The surface this binder covers is a patchwork of strands, short stretches of helix and loops, with exposed hydrophobic side chains lying among charged ones. It belongs to a bacterial Phage-Barnase-EndoU-ColicinE5/D-RelE like nuclease 2 domain-containing protein. Every structure here is computed, and every outcome is inferred from those structures rather than measured.

Target sequence: MPFNKLKKYPDLLDIAFMSDRDRNNSLRGIFDRDITDNPDFIFRGKRIYPLKSDGVLDMDREFTHLTTEEIEIEEDGKKVKHRVFDIHRSQRLHWIRPHIEEKIDDSVIIFSATERDKKARKDVIKTYIYNKTHKYVIVLESQHGNSKGYFLLTAYYLNRGYGEKAILKKYRKRLPQIL

Starting binder, 63 residues: NEFEKITVETFRGFKDYKEILKYGISRFKKLSSEQIDKIVRLVREISDEKADYLEIALRSYYR

The predicted pose of the binder on its target:
């Protein structure tokens, strides 16, 4: 029996000493149970969808965003983005579902804010689920023109003290409604 | 070569394993398993936790 499927919030997944293959398989099992194969992956009555590639839902892209972080490295005078494994968010992959279901008996702050998507050159609405007790953030994008859904953008752990400051700055500019 | 000159002092100033990871990626397109072992051993002299997390990230990246 995979021991990680028995882990519950707020326990961390036991992945640090696994091989790369076993770690990936264990995380995939959690991802499939909680997201891919979960017909009730719903936040406040609205379906949560994975990221898309070329207009099609892309579960592999979603899994990658939930287990890695993007870092920026200078190569030949240009800034190049790389994705690297992130133990902190990966250890908490199973935390997403109970936060979405609002079954967390801890200090959780939920808000929406308008933010500029510079790449798409448009404003988007992001909904933040911020567990202050455990420094954990889930970021959803409210689908514009589709009242029935969100995209799950990312979920991460705040390693640094100024990370909370950034979240609270967004909170102060929050919309009057959670969208 | 540049890799052969890496010592514990190279890493002693970095605050977390991710800065060490950025250092490695920025300087080396490829690292063999043996090279990863050396980096991890040097970082382990500073912190077991940093070394464990760094090894996971390096082996995933350079696989």
């Amino acid at each position: 029996m995979p021991f990680n499927k028995l882990k519950k919030y707020p326990d961390l997944l036991d992945i640090a000493f696994m091989s790369d293959r076993d770690r990936n398989n264990s995380l995939r099992g959690i991802f499939d149970r909680d997201i891919t194969d979960n017909p009730d992956f719903i936040f406040r009555g609205k379906r949560i969808y994975p990221l898309k590639s070329d207009g099609v839902l892309d579960m592999d892209r979603e899994f990658t965003h939930l287990t890695t972080e993007e870092i920026e490295i200078e190569e030949d005078g240009k800034k190049v983005k790389h994705r690297v494994f992130d133990i902190h968010r990966s250890q908490r992959l199973h935390w997403i579902r109970p936060h979405i279901e609002e079954k967390i008996d801890d200090s959780v702050i939920i808000f929406s804010a308008t933010e500029r998507d510079k790449k798409a050159r448009k404003d988007v609405i992001k909904t933040y689920i911020y567990n202050k007790t455990h420094k954990y953030v889930i970021v959803l994008e409210s689908q514009h023109g589709n009242s029935k859904g969100y995209f799950l953008l990312t979920a991460y752990y705040l390693n640094r003290g100024y990370g909370e400051k950034a979240i609270l700055k967004k909170y102060r500019k929050r919309l009057p409604q959670i969208l | 070569n540049e890799f052969e000159k890496i010592t514990v002092e190279t890493f002693r100033g970095f605050k977390d394993y991710k800065e060490i990871l950025k250092y490695g990626i920025s300087r080396f397109k490829k690292l063999s398993s043996e090279q990863i072992d050396k980096i991890v051993r040097l970082v382990r002299e500073i912190s077991d936790e940093k070394a464990d997390y760094l090894e996971i990230a390096l082996r995933s990246y350079y696989r």

Each variant changes the binder and is compared with the reference, the best design up to that point. The first reference is the starting design, which has no reliable modelled position on the target.

The first variant, Lys18Leu, is predicted to bind more strongly than the reference. The binder now settles into a pose, with Leu18, in helix 2, resting against the target's Ile71. An uncharged side chain plausibly suits this hydrophobic neighbor better than lysine does. This variant becomes the reference.

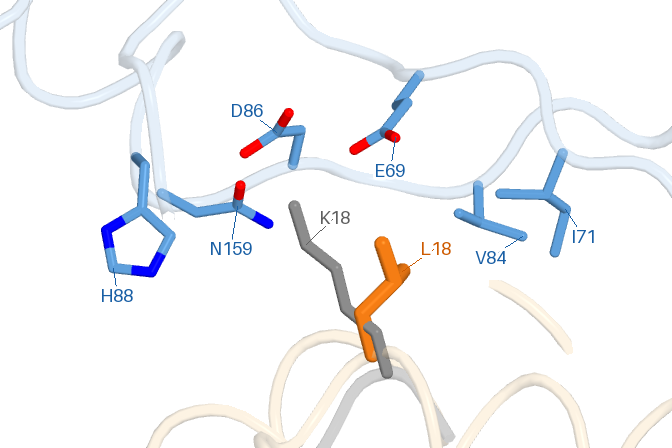
Lys18Leu near the target's Ile71 and Val84, with the old side chain gray, the new one orange and target residues blue. Throughout, dashed lines are the polar contacts of just the one model drawn; the text follows the consensus of the predictions, so the two can differ.

For Asp16Glu + Asp52Leu + Tyr53Phe, predicted binding deteriorates sharply. No dependable pose remains. In the reference, the loop residue Asp16 grazes the target's Asn159, while in helix 4 Asp52 lies against the target's Phe17 and Tyr53 against its Ile87 and His88. The loss cannot be assigned to any one change.

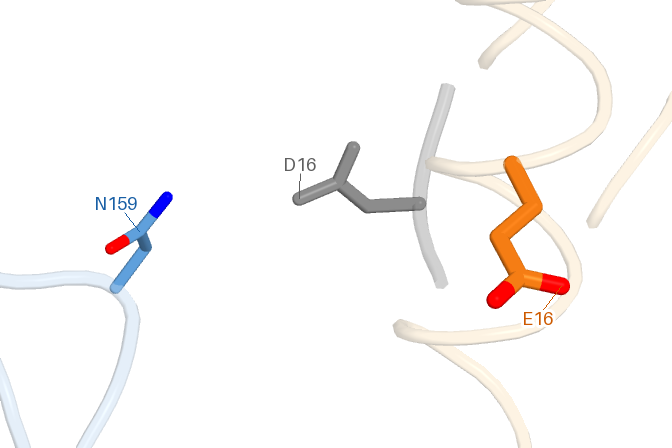
Asp16Glu beside the target's Asn159, overlaid on the reference pose.

In the Tyr17Gln + Tyr61Asn + Arg63Pro variant, modelled recognition of the target is much poorer. The binder loses its defined position. The changes remove the Tyr17 ring from the target's Ile87, the Tyr61 ring from its His82 and Val84, and the Arg63 salt bridge to its Asp20. Any of these could matter.

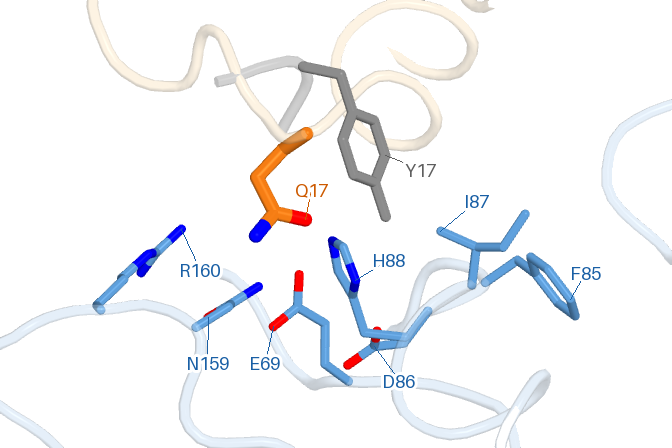
Tyr17Gln near the target's Phe85, Ile87 and His88.

Ile25Leu + Lys29Arg + Ser60Tyr is predicted to bind far more weakly than the reference. Its placement is uncertain. Ile25 normally contacts the target's Ile73 and His82, Lys29 brushes its Glu75, and Ser60 just reaches its Asp20 and Phe85. Tyrosine may be too bulky at position 60, though that change is not tested alone.

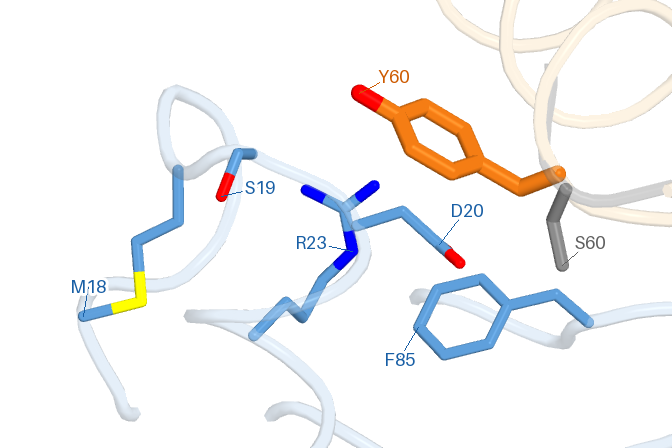
Ser60Tyr near the target's Asp20 and Phe85, overlaid on the reference pose.

With Ile6Leu + Glu19Asp + Asp52Thr, computed binding improves greatly. Asp19, in helix 2, forms a salt bridge with the target's Arg160 that the longer glutamate did not. Thr52 keeps the contact with the target's Phe17 without placing a charge there, and position 6 stays off the interface.

Elsewhere, Asp16 gains a hydrogen bond to the target's His88, and Tyr17 packs against that histidine and bonds to the target's Phe85 backbone, while Leu18 leaves the target's Ile71. All three changes carry forward, with the credit shared.

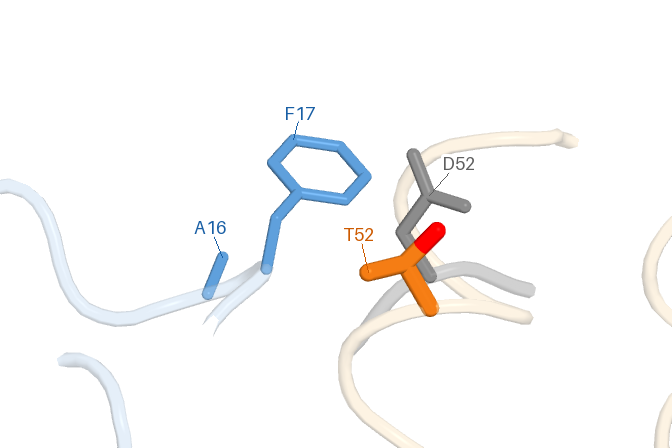
Asp52Thr beside the target's Ala16 and Phe17.

In the Leu21Val variant, predicted recognition stays about the same. The smaller hydrophobic side chain in helix 2 still reaches the target's Val84. A salt bridge from Lys29 to the target's Glu75 disappears at no evident cost. The reference keeps leucine.

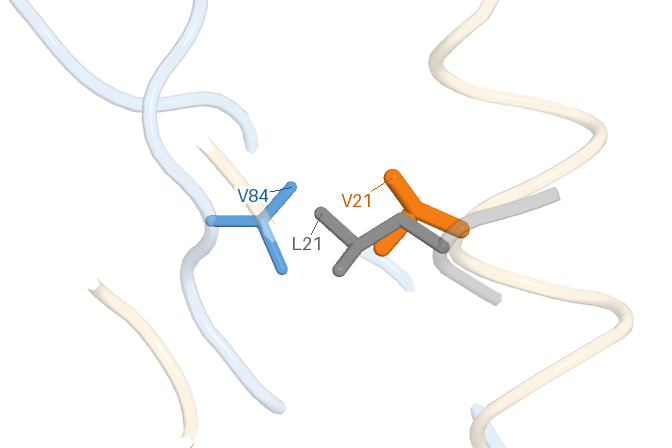
Leu21Val beside the target's Val84.

Leu21Val + Ser26Phe + Ile56Tyr is expected to bind far more weakly than the reference. No convincing pose emerges. Valine was tolerated alone, so suspicion falls on the two new rings. One replaces a small serine against the target's Ile73, and the other an isoleucine fitted among its Ala16, Arg23 and Phe85. Either could crowd the interface.

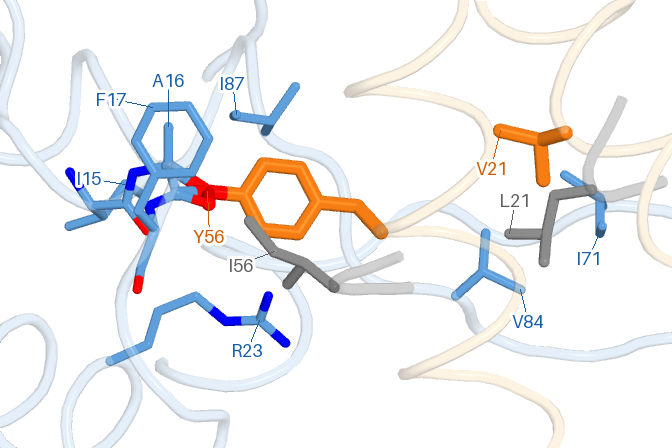
Ile56Tyr and Leu21Val, with the target's Ala16, Arg23 and Val84.

For Leu18Phe, predicted binding deteriorates. Leu18 only skims the target in this reference, whereas phenylalanine presses against its Glu69, Ile71 and Val84. The Lys29 bridge is lost again, but that was harmless before, so the contacts do not explain the decline. More contact need not mean a better fit, and leucine stays.

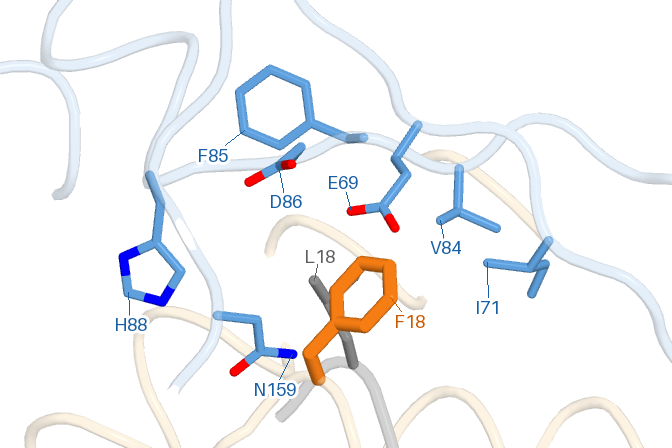
Leu18Phe near the target's Glu69, Ile71 and Val84.

In the Lys15Glu variant, modelled recognition is better. Lysine in this loop has no lasting partner, but glutamate lies against the target's Arg160 and hydrogen bonds to the backbone of its Gly161. A negative charge probably suits the arginine's surroundings better than a positive one. This becomes the reference, despite losing the Lys29 bridge.

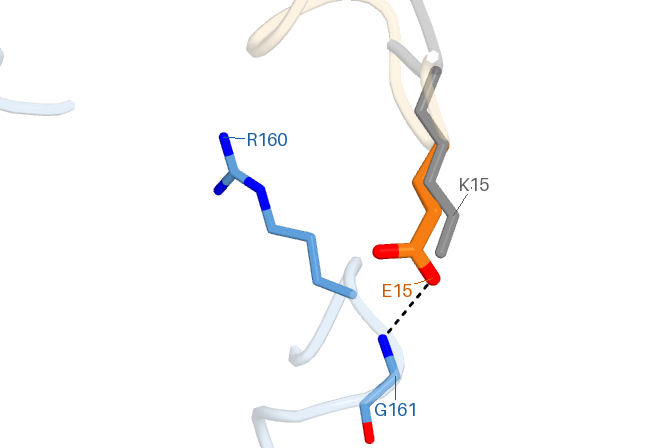
Lys15Glu beside the target's Arg160 and Gly161.

Leu21His + Thr52Lys + Ala57Met is predicted to bind far more weakly than the reference. The model cannot place it reliably. Polar side chains replace those touching the target's Val84 and Phe17, and a long methionine replaces an alanine at the edge of its Phe85. Mismatched polarity and crowding are both possible causes.

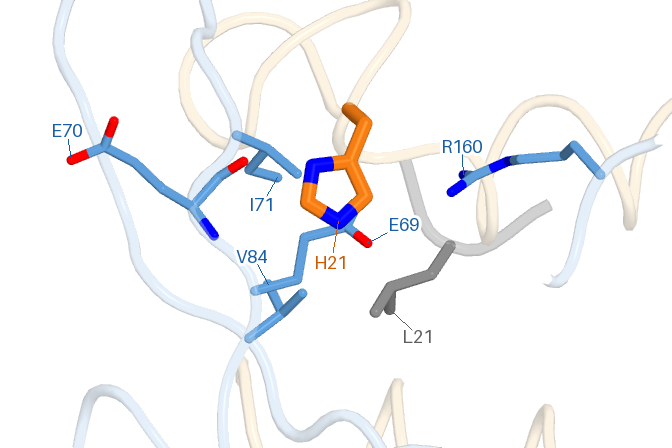
Leu21His near the target's Ile71 and Val84, overlaid on the reference pose.

With Tyr53Glu, computed binding falls steeply. This single change is enough to unsettle the pose. Tyrosine covers the target's Ile87 with a broad ring, and a carboxylate is probably a poor substitute against that nonpolar surface.

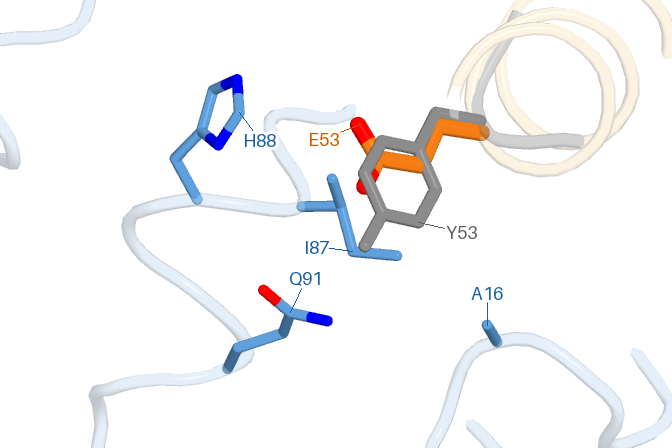
Tyr53Glu near the target's Ile87 and His88, overlaid on the reference pose.

In the Leu21Glu variant, predicted recognition is much poorer. Again there is no trustworthy pose. Leucine and valine both fit against the target's Val84, so the likely problem is burying a charge at a hydrophobic contact.

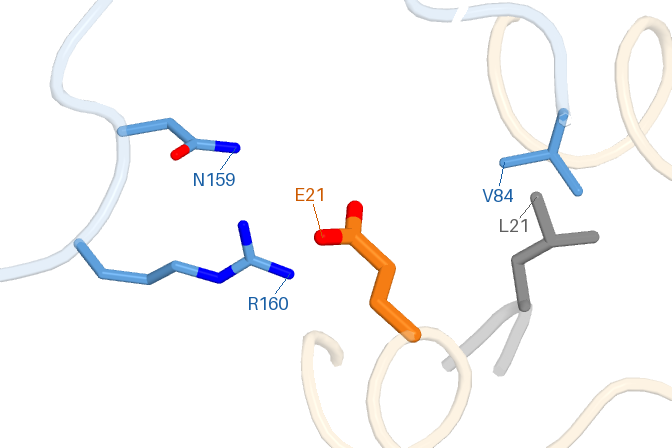
Leu21Glu near the target's Val84, overlaid on the reference pose.

Glu15Lys + Asp19Glu + Tyr53Gln is expected to bind far more weakly than the reference. A pose survives, with Gln53 still on the target's Ile87 and Leu18 back on its Ile71. However, positions 15 and 19 both let go of the target's Arg160, and Asp16 loses its hydrogen bonds to the target's His88 and Asn159. The damage seems centered on this polar network.

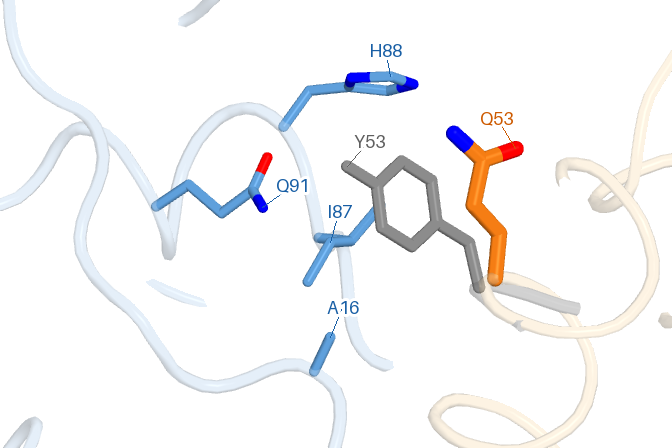
Tyr53Gln near the target's Ile87 and His88.

For Leu21Val + Ser26Ala + Tyr61Phe, predicted binding improves. Val21 stays on the target's Val84, and Ala26 sits against its Ile73, which serine only grazes in the reference. Phe61 gives up a hydrogen bond to the target's His82 but keeps the packing on its His82 and Val84. Valine alone was neutral earlier, so shedding one or both hydroxyls at these largely nonpolar contacts may be what helps. All three changes enter the reference.

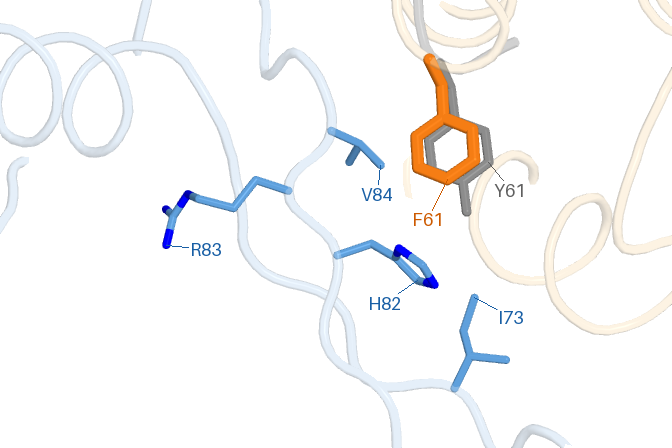
Tyr61Phe near the target's His82 and Val84.

In the Asp19Ala variant, modelled recognition is much poorer. Alanine cannot form the salt bridge to the target's Arg160, and Asp16 also loses contacts with the target's His88 and Asn159. New packing of Leu18 on the target's Val84 does not compensate. Asp19 appears to steady its neighbors as well as pairing charges.

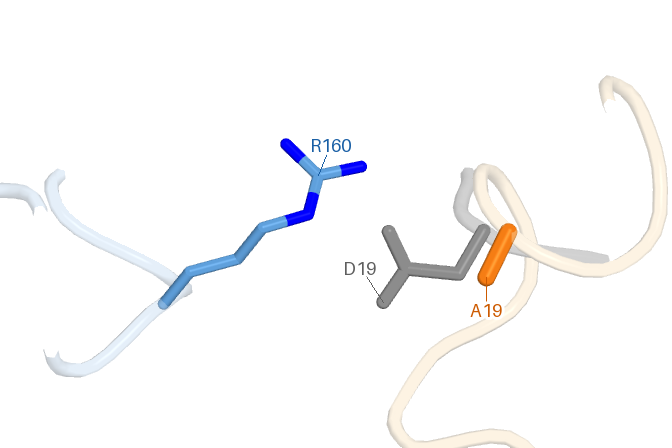
Asp19Ala beside the target's Arg160.

Lys29Leu is predicted to bind far more weakly than the reference. The pose becomes unreliable, although this loop lysine has no persistent target contact in the reference, so the contacts offer no explanation. An effect on the binder's own fold, or on attraction to the target's nearby acidic residues, is possible.

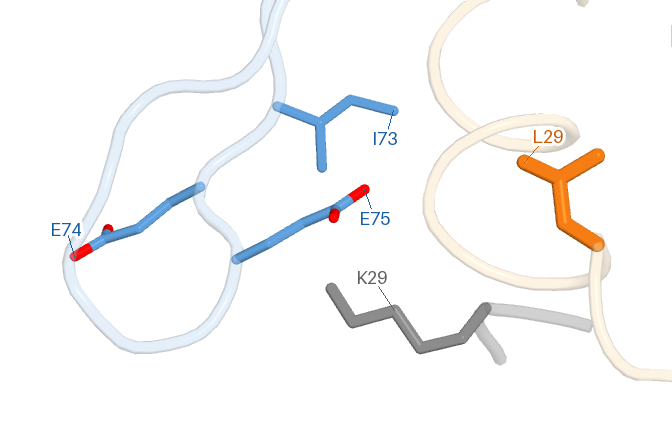
Lys29Leu near the target's Glu74 and Glu75, overlaid on the reference pose.

With Glu15Lys, computed binding deteriorates sharply. Position 15 loses the target's Arg160 and Gly161, Asp16 stops packing on its His88 and Asn159, and Leu18 comes away from its Asp86. The reversal supports the earlier inference that this loop needs an acid facing the arginine.

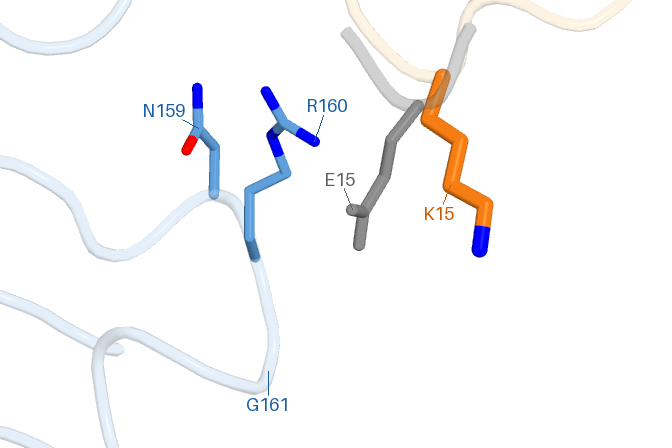
Glu15Lys near the target's Arg160 and Gly161.

The best design overall is the Leu21Val + Ser26Ala + Tyr61Phe variant, which also carries Ile6Leu, Lys15Glu, Lys18Leu, Glu19Asp and Asp52Thr. Its modelled interface is confident, and it is predicted to bind far better than the start.

Final binder: NEFEKLTVETFRGFEDYLDIVKYGIARFKKLSSEQIDKIVRLVREISDEKATYLEIALRSFYR

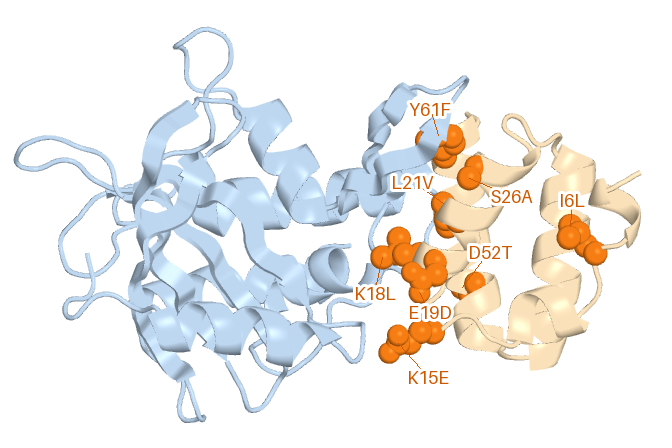
The whole final complex, with the target pale blue, the binder pale orange and side chains that differ from the start as orange spheres.

For this target, the predictions favor an acidic cluster on the binder alongside closely fitted hydrophobic contacts. Glu15 and Asp19 engage the target's Arg160, and each is supported by a single-change comparison. Between them, Asp16 bonds to the target's His88 and Asn159, and Tyr17 covers its Ile87 and His88.

Along helix 2, the predictions favor modest nonpolar side chains: leucine at 18, valine or leucine at 21 against the target's Val84, and Ile25 and Ala26 against its Ile73. From helix 4, Tyr53 covers the target's Ile87, Thr52 meets its Phe17, Ile56 its Phe85, and Phe61 its His82 and Val84, while the terminal Arg63 pairs with its Asp20. Of these helix 4 and terminal positions, only 53 is tested alone.

The changes to avoid, by these predictions, are lysine at 15, phenylalanine at 18, loss of the aspartate at 19, glutamate at 21 or 53, and leucine at 29. Bulky replacements at 26, 56, 57 and 60 also look risky, though they appear only in combinations.